A binder that pairs with exposed strands faces a double chemical problem: its backbone must find hydrogen-bond partners in register, while its side chains suit a surface where hydrophobic patches lie among charges. The target here was a TH1 domain-containing protein from land plants (Embryophyta), and the binder was a 71-residue miniprotein.

Target sequence: MMGRNPERRRRVELQVPVKDRVRDSKENDDSQGEAIANKNNNNNNNKVLQGSGSMVMSMATETQEPFMGMKVRRRTSLYRQYQGDYIDAKSNQIILKLLEKQGDRQVLFADNIVKVNSEGKIKRQVLLISDVAVYILDAQWGNLKHRIGLKAIEKVCLSTLSDNFFAIIVPTEYDTLLASTRKTEIVTVLVEAMKKLRDNPLEVVFSNRFEYYVGSDSVREVFFEEAEGGVKTRIVQKTN

Starting binder: MIVYVNLEIPVTLPSGKEEIITRRISIDIDLEEFELKPDPLEIYTFTERVEDDDGEVYVSTMVIFRFVEDE

Predicted complex (target, then binder):
Amino acid sequence: MMGRNPERRRRVELQVPVKDRVRDSKENDDSQGEAIANKNNNNNNNKVLQGSGSMVMSMATETQEPFMGMKVRRRTSLYRQYQGDYIDAKSNQIILKLLEKQGDRQVLFADNIVKVNSEGKIKRQVLLISDVAVYILDAQWGNLKHRIGLKAIEKVCLSTLSDNFFAIIVPTEYDTLLASTRKTEIVTVLVEAMKKLRDNPLEVVFSNRFEYYVGSDSVREVFFEEAEGGVKTRIVQKTN
Amino acid sequence: MIVYVNLEIPVTLPSGKEEIITRRISIDIDLEEFELKPDPLEIYTFTERVEDDDGEVYVSTMVIFRFVEDE
Repeated sequence: MMGRNPERRRRVELQVPVKDRVRDSKENDDSQGEAIANKNNNNNNNKVLQGSGSMVMSMATETQEPFMGMKVRRRTSLYRQYQGDYIDAKSNQIILKLLEKQGDRQVLFADNIVKVNSEGKIKRQVLLISDVAVYILDAQWGNLKHRIGLKAIEKVCLSTLSDNFFAIIVPTEYDTLLASTRKTEIVTVLVEAMKKLRDNPLEVVFSNRFEYYVGSDSVREVFFEEAEGGVKTRIVQKTN
Repeated sequence: MIVYVNLEIPVTLPSGKEEIITRRISIDIDLEEFELKPDPLEIYTFTERVEDDDGEVYVSTMVIFRFVEDE
């Protein structure tokens, strides 16, 4: 009978945006430096909230920060329509060449976004929606990570709570879990773009529990529940 | 086990003024349950609303909890 040595201890590691983490328990002290210090920049870049969302997102290249960003509503914007392009993607020559090569004709939405990758790591990337496809690009705009034809999207899943997560379900490929402070605009853009491409509407599902397929026969469950002051999102991988 | 974290979140208000928002999080974690699950990930999403005469800012923050081996 193979038993594991109970001497091995596990602890919760907290990723925070600033150096000023304060803990009241001894276990906070135990985790303060070891795991963070030993990880690559992805895990040790806990300054996700140091930058305003605009500054960090515009300068973010290789850092992986769990910060989702800021959304500013000025008093003079009471009746503003959705802006669509928040990163000036329409003036980016790399983006323009990519869209031309694919035959896409216009940018409907573009902004920085957070992605949960297949390894469970939080990545900052770019989401771009054209008239025919969704593009996920790395933060430096030089590497296309994923192109999803709009017609291949079966549904979009969201919680009923105030988190920022949503999943794009693509049965012919794999699903993607994303987070954005602009998720309502994103879903609206997808729904309207889909109407122009096919007769059946895009399905939008609200559930505080859903599954998504990350590829390699791997399925994750996502659970949402209200927690003091926010929303707790739990993501677990189903065992084989 | 209960974990307490104080966060300091820098914000640029609509007026251009910079502020720091402080948030305290208390989370009760069942370590025994986490030992039974492969690679669990818990993410807390908070949205703070800060305003001035020129408008309002919503700041969304994610806090991630992971299991690590104590080495």

All structures and binding effects here were model predictions, and experiments might show otherwise. Initially, the binder's third strand paired with target V231 to I235, and its fourth with target stretches near R11 and K71. Each variant was made from the incumbent, the best design so far, and compared with it. Swaps always refer to the binder.

## Variant 1

In the M1G+I43H+T61Y+V68D variant, the predicted interaction was greatly weakened. No reliable pose emerged. Binder I43 had rested on target F165, and binder V68 against target R11 and E13. Histidine may have been too polar for the first site and aspartate repelled by the glutamate at the second, but the swaps were not separated.

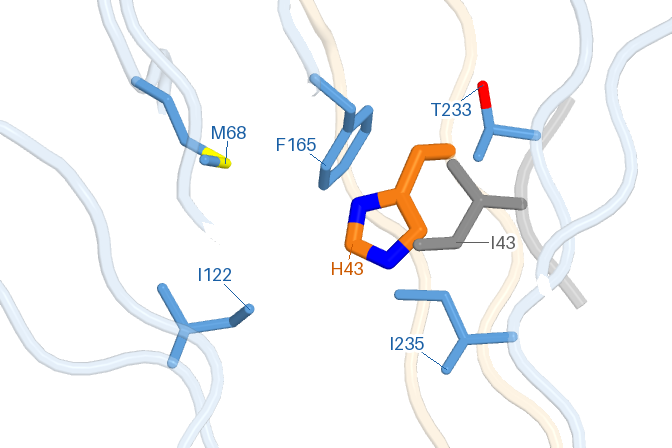
I43H near target F165, T233 and I235, with the old side chain gray, the new one orange and target residues blue. Each close-up shows one of several predicted models, with close polar atoms joined by dashes; only those that persist from model to model count as bonds in the text.

## Variant 2

With I2L+N6P+L41F+I43L, predicted binding deteriorated sharply, leaving the pose uncertain. Binder L41 and I43 had paired with target I235 and T233, and both swaps there altered hydrophobic shape. Binder N6 had no steady contact, but proline removes a backbone hydrogen-bond donor and could have disrupted the first strand.

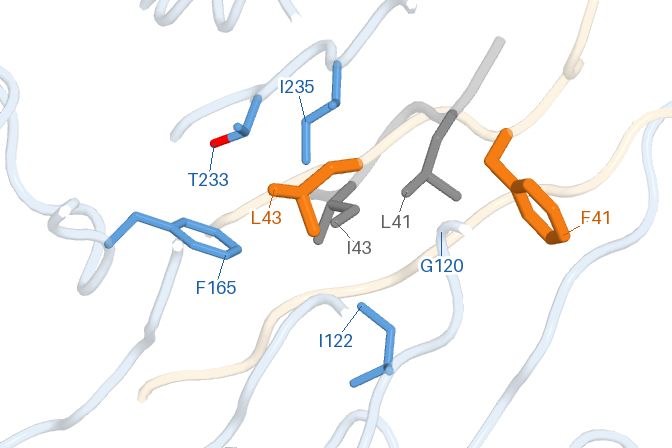
L41F and I43L, overlaid on the earlier pose, near target I122, F165 and I235.

## Variant 3

When L41I+D70E was modeled, the complex was strongly destabilized. Binder L41 had leaned on target I235, while the loop residue D70 had formed a salt bridge with target R11. Both swaps conserved chemical character, and without a dependable new pose the contacts could not explain the loss.

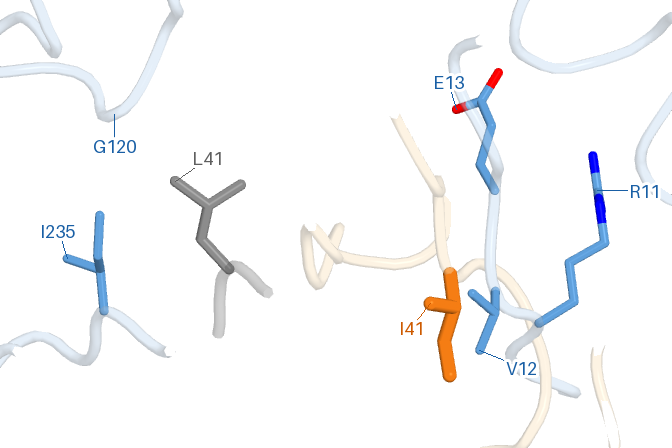
L41I, overlaid on the earlier pose, near target G120 and I235.

## Variant 4

Predicted affinity following S26Y+E71D turned out lower, and the binder's placement was doubtful. Binder S26, in the second strand, had only grazed target E228, and the terminal E71 had no lasting partner. Tyrosine's bulk may have been awkward, though such sparse contacts offered little explanation.

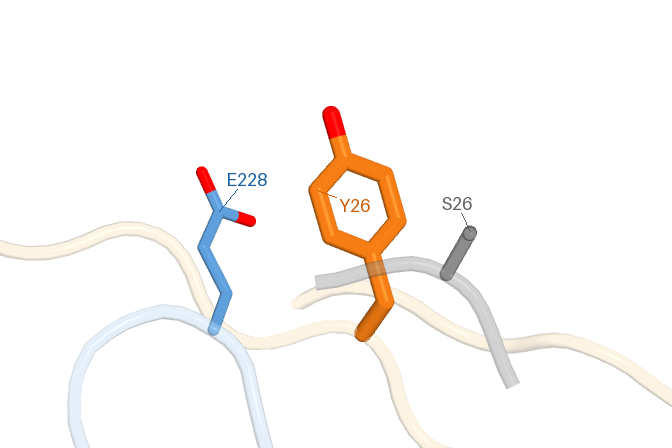
S26Y beside target E228.

## Variant 5

In the E8D+K37A+L41V+E71D variant, the modeled interaction was much weaker, with no trustworthy pose. Alanine removed a positive charge near target R234, but also most of the side chain that had touched target V236. Valine offered less surface to target I235. Lost packing may have outweighed any relief from repulsion.

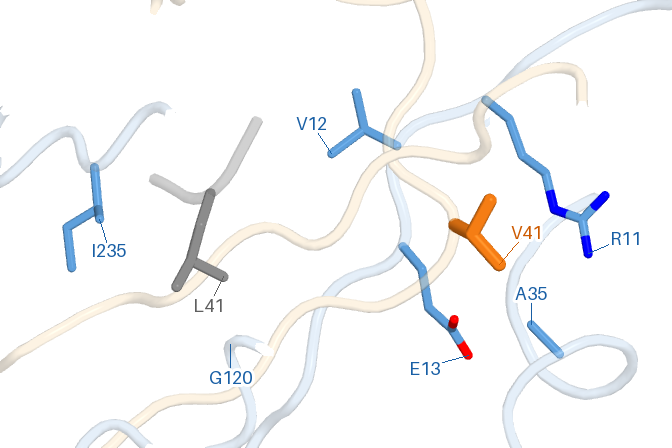
L41V, overlaid on the earlier pose, near target G120 and I235.

## Variant 6

D52N+E56R left predicted binding far below the incumbent's, and the pose unresolved. Binder D52 had a backbone hydrogen bond to target R75, and binder E56 had paired with target R73. Removing two acids and adding an arginine beside these positive residues plausibly made the electrostatics less favorable.

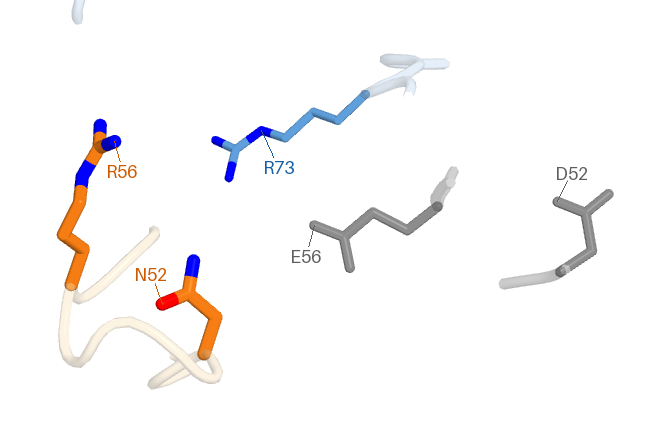
E56R and D52N, overlaid on the earlier pose, with target R73.

## Variant 7

Modeling Y4H+Y44E+T61I+V68W gave a markedly destabilized complex with no credible pose. Binder Y44 had lain against target A227 and K232, and glutamate gave up that aromatic surface. Tryptophan also demanded far more room than valine beside target R11 and E13. Either might have contributed.

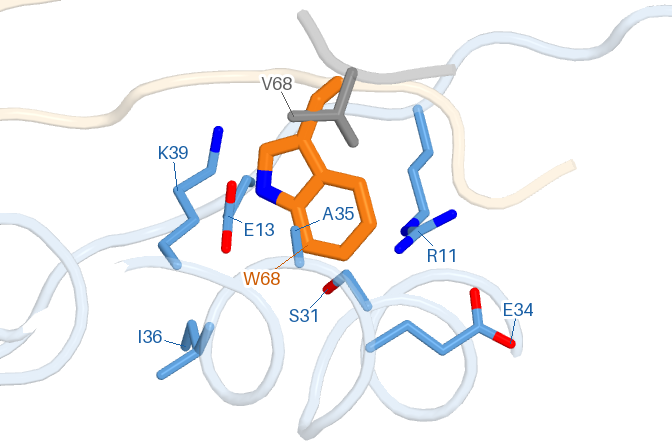
V68W, overlaid on the earlier pose, near target R11 and E13.

## Variant 8

Affinity following L41I+Y44F+E56V+I64V was predicted to be higher. Binder I41 kept the backbone bond to target I235 and now packed on target G120, while binder F44 settled against target G229, G230 and V231. Binder V56 and V64 retained their backbone bonds to target R73 and Q15, although V64 no longer reached target P66. Elsewhere, binder R66 gained a salt bridge with target E13.

Isoleucine and valine favor strand conformations, which may have helped, but no swap could be credited alone. L41I had also appeared in variant 3, so its effect apparently depended on context or was masked there. All four swaps passed into the new incumbent.

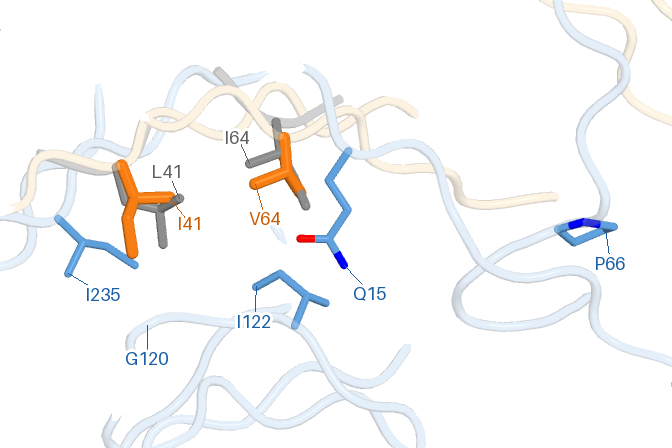
I64V and L41I with target Q15, P66, G120, I122 and I235.

## Variant 9

In the D28T+I29V+I43V+V64P variant, the predicted interaction was weakened. Binder V43 still met target F165, and binder P64 still met target Q15 and I122. The pose shifted, however: the first strand picked up target V12 and L14, while binder P14 lost target V72 and R74. Proline may have strained the fourth strand.

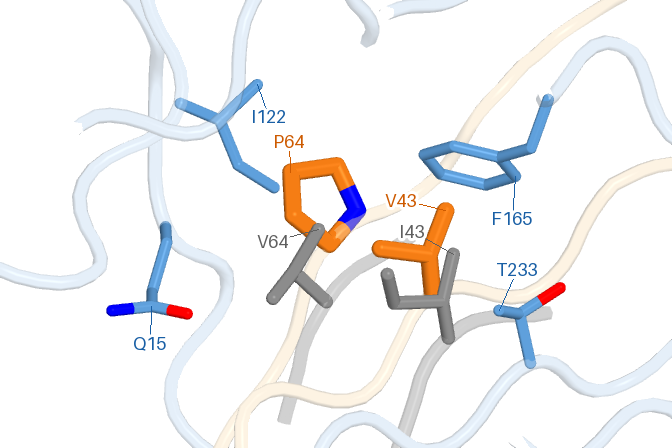
V64P and I43V, with the old binder overlaid on the new pose, near target Q15, I122 and F165.

## Variant 10

With V68K+D70E, computed binding fell steeply, and no convincing pose remained. Lysine introduced a positive charge where binder V68 had touched target R11, and glutamate lengthened the acid that had bridged to that arginine. D70E had now featured in two large losses, though never alone.

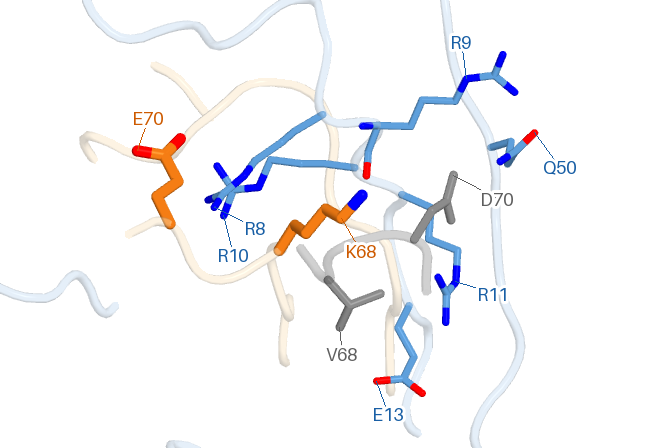
V68K and D70E, overlaid on the earlier pose, near target R9, R11 and E13.

## Variant 11

When N6D+E42Y was modeled, the complex was stabilized. In the third strand, binder position 42 exchanged a salt bridge with target K232 for packing against both K232 and R234. An aromatic ring can lie along the hydrocarbon stems of lysine and arginine, a plausible benefit here. Binder position 6 gave up target T61 and E62 and merely brushed target V16.

The pose also shifted. Binder V3 and V5 gained target L14, and the fourth strand now paired with the target stretch from S52 to Q64. The gain could have come from either swap or from this rearrangement, and both swaps were carried forward.

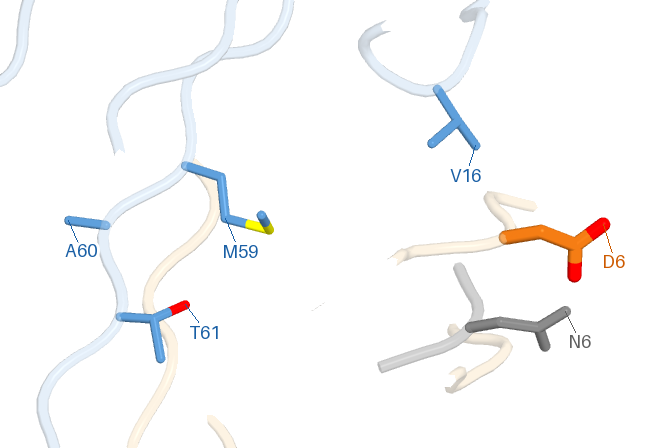
N6D near target V16, M59, A60 and T61.

## Variant 12

Predicted affinity following E18K+E32D was essentially unchanged, so the incumbent stayed. Neither position, in the binder's second strand and helix respectively, held a steady contact before or after. The pose moved, adding backbone bonds to target M55 and M57 while binder I43 lost packing on target V116 and T233. These changes may have offset each other.

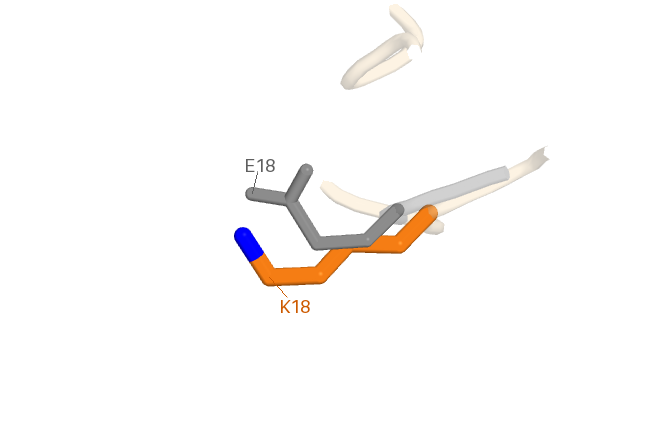
E18K, with the old binder overlaid on the new pose and no target residue close enough to draw.

## Variant 13

In the M1K+P10G+E33Q+I41K variant, the computed interaction was severely weakened, and the pose could not be trusted. Lysines replaced binder M1, which had touched target V12, and binder I41, which had sat on target V116 and G120. Glutamine removed the charge behind the helix's salt bridge to target R234. Mismatches of both polarity and charge were plausible causes.

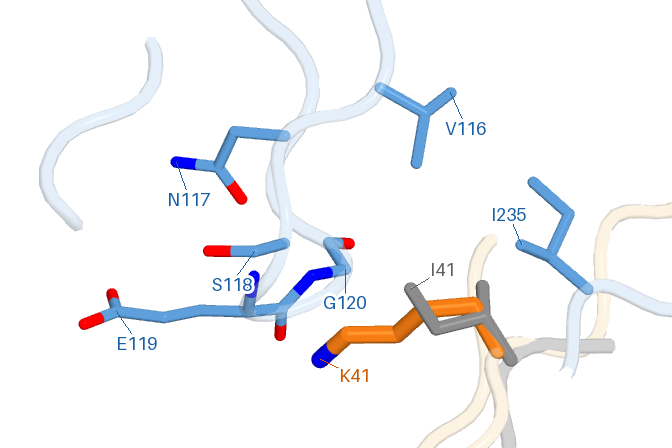
I41K, overlaid on the earlier pose, near target V116, G120 and I235.

## Variant 14

E35L+Y58E+F65V+V68K made predicted binding much worse. Binder Y58 had covered target P66 and M70, F65 had engaged target L14, M55 and M57, and V68 had touched target V56. The binder adopted a different pose, with E58 lacking a steady partner and V65 against target T160 and F206. Stripping hydrophobic surface from the fourth strand probably undermined the earlier fit.

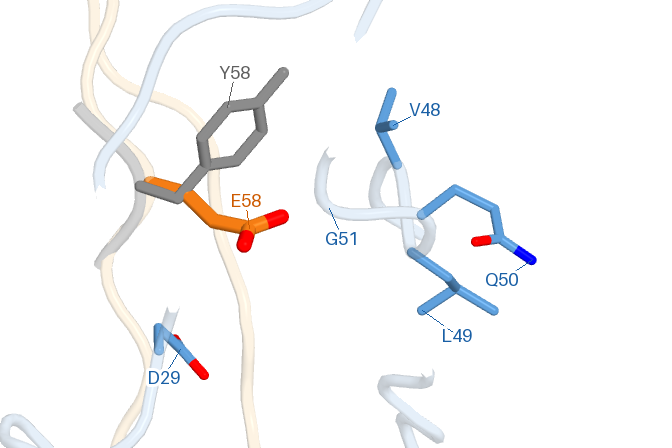
Y58E, with the old binder overlaid on the new pose, near target V48, L49 and Q50.

## Variant 15

Once I27M+E35D+Y42F+F46Y was modeled, the complex was substantially destabilized. Binder M27 still touched target K232, but binder F42 retained only target R234. In the shifted pose, binder V3 lost target L14, and binder E33 lost its packing on R234. The tyrosine hydroxyl may have mattered, although these modest changes did not readily explain so large a drop.

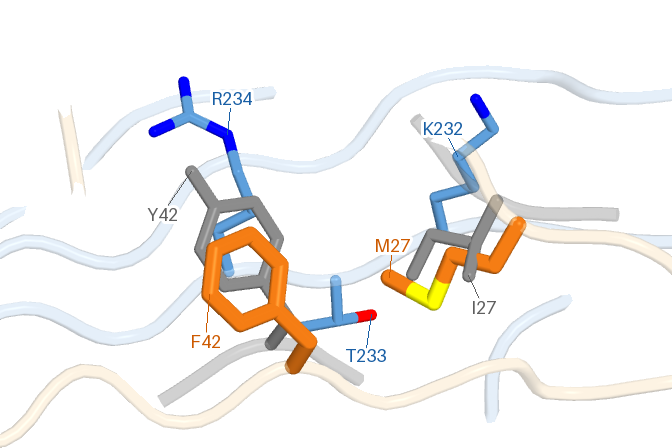
Y42F and I27M near target K232, T233 and R234.

## The resulting design

The best design overall was variant 11, which carried N6D+L41I+E42Y+Y44F+E56V+I64V. Its predicted binding was far better than the start's, and its interface was modeled with confidence.

Final binder: MIVYVDLEIPVTLPSGKEEIITRRISIDIDLEEFELKPDPIYIFTFTERVEDDDGVVYVSTMVVFRFVEDE

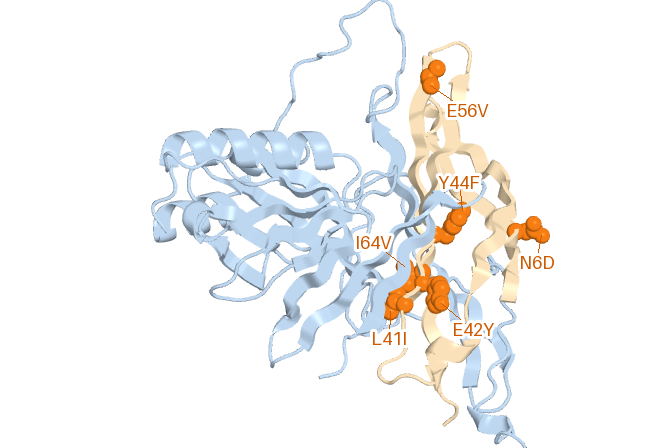
The whole final complex, with the target pale blue, the binder pale orange and side chains that differ from the start as orange spheres.

## What the target asked of a binder

The predictions favored two paired strands: binder positions 41, 43 and 45 along target I235, T233 and V231, and binder positions 58 to 70 along target Q64 to S52. Hydrophobic side chains at binder 41, 43, 62 and 64 covered the patch formed by target V116, G120, I122 and F165. Binder V3, V5, L7, V63 and F65 shared a second patch on target L14, M57 and M59.

The preferred design placed aromatic rings at binder 42, against target K232 and R234, at 44, over target G229 to V231, and at 58, against target P66 and M70. Acids at binder 33, 39 and 69 met target R234 and R10.

The predictions disfavored variants that put charges at binder 41, 44, 58 or 68, shrank F65, introduced proline into strands or removed the acid at 33. Since every swap was tested alongside others, these cautions applied most firmly to the combinations tried.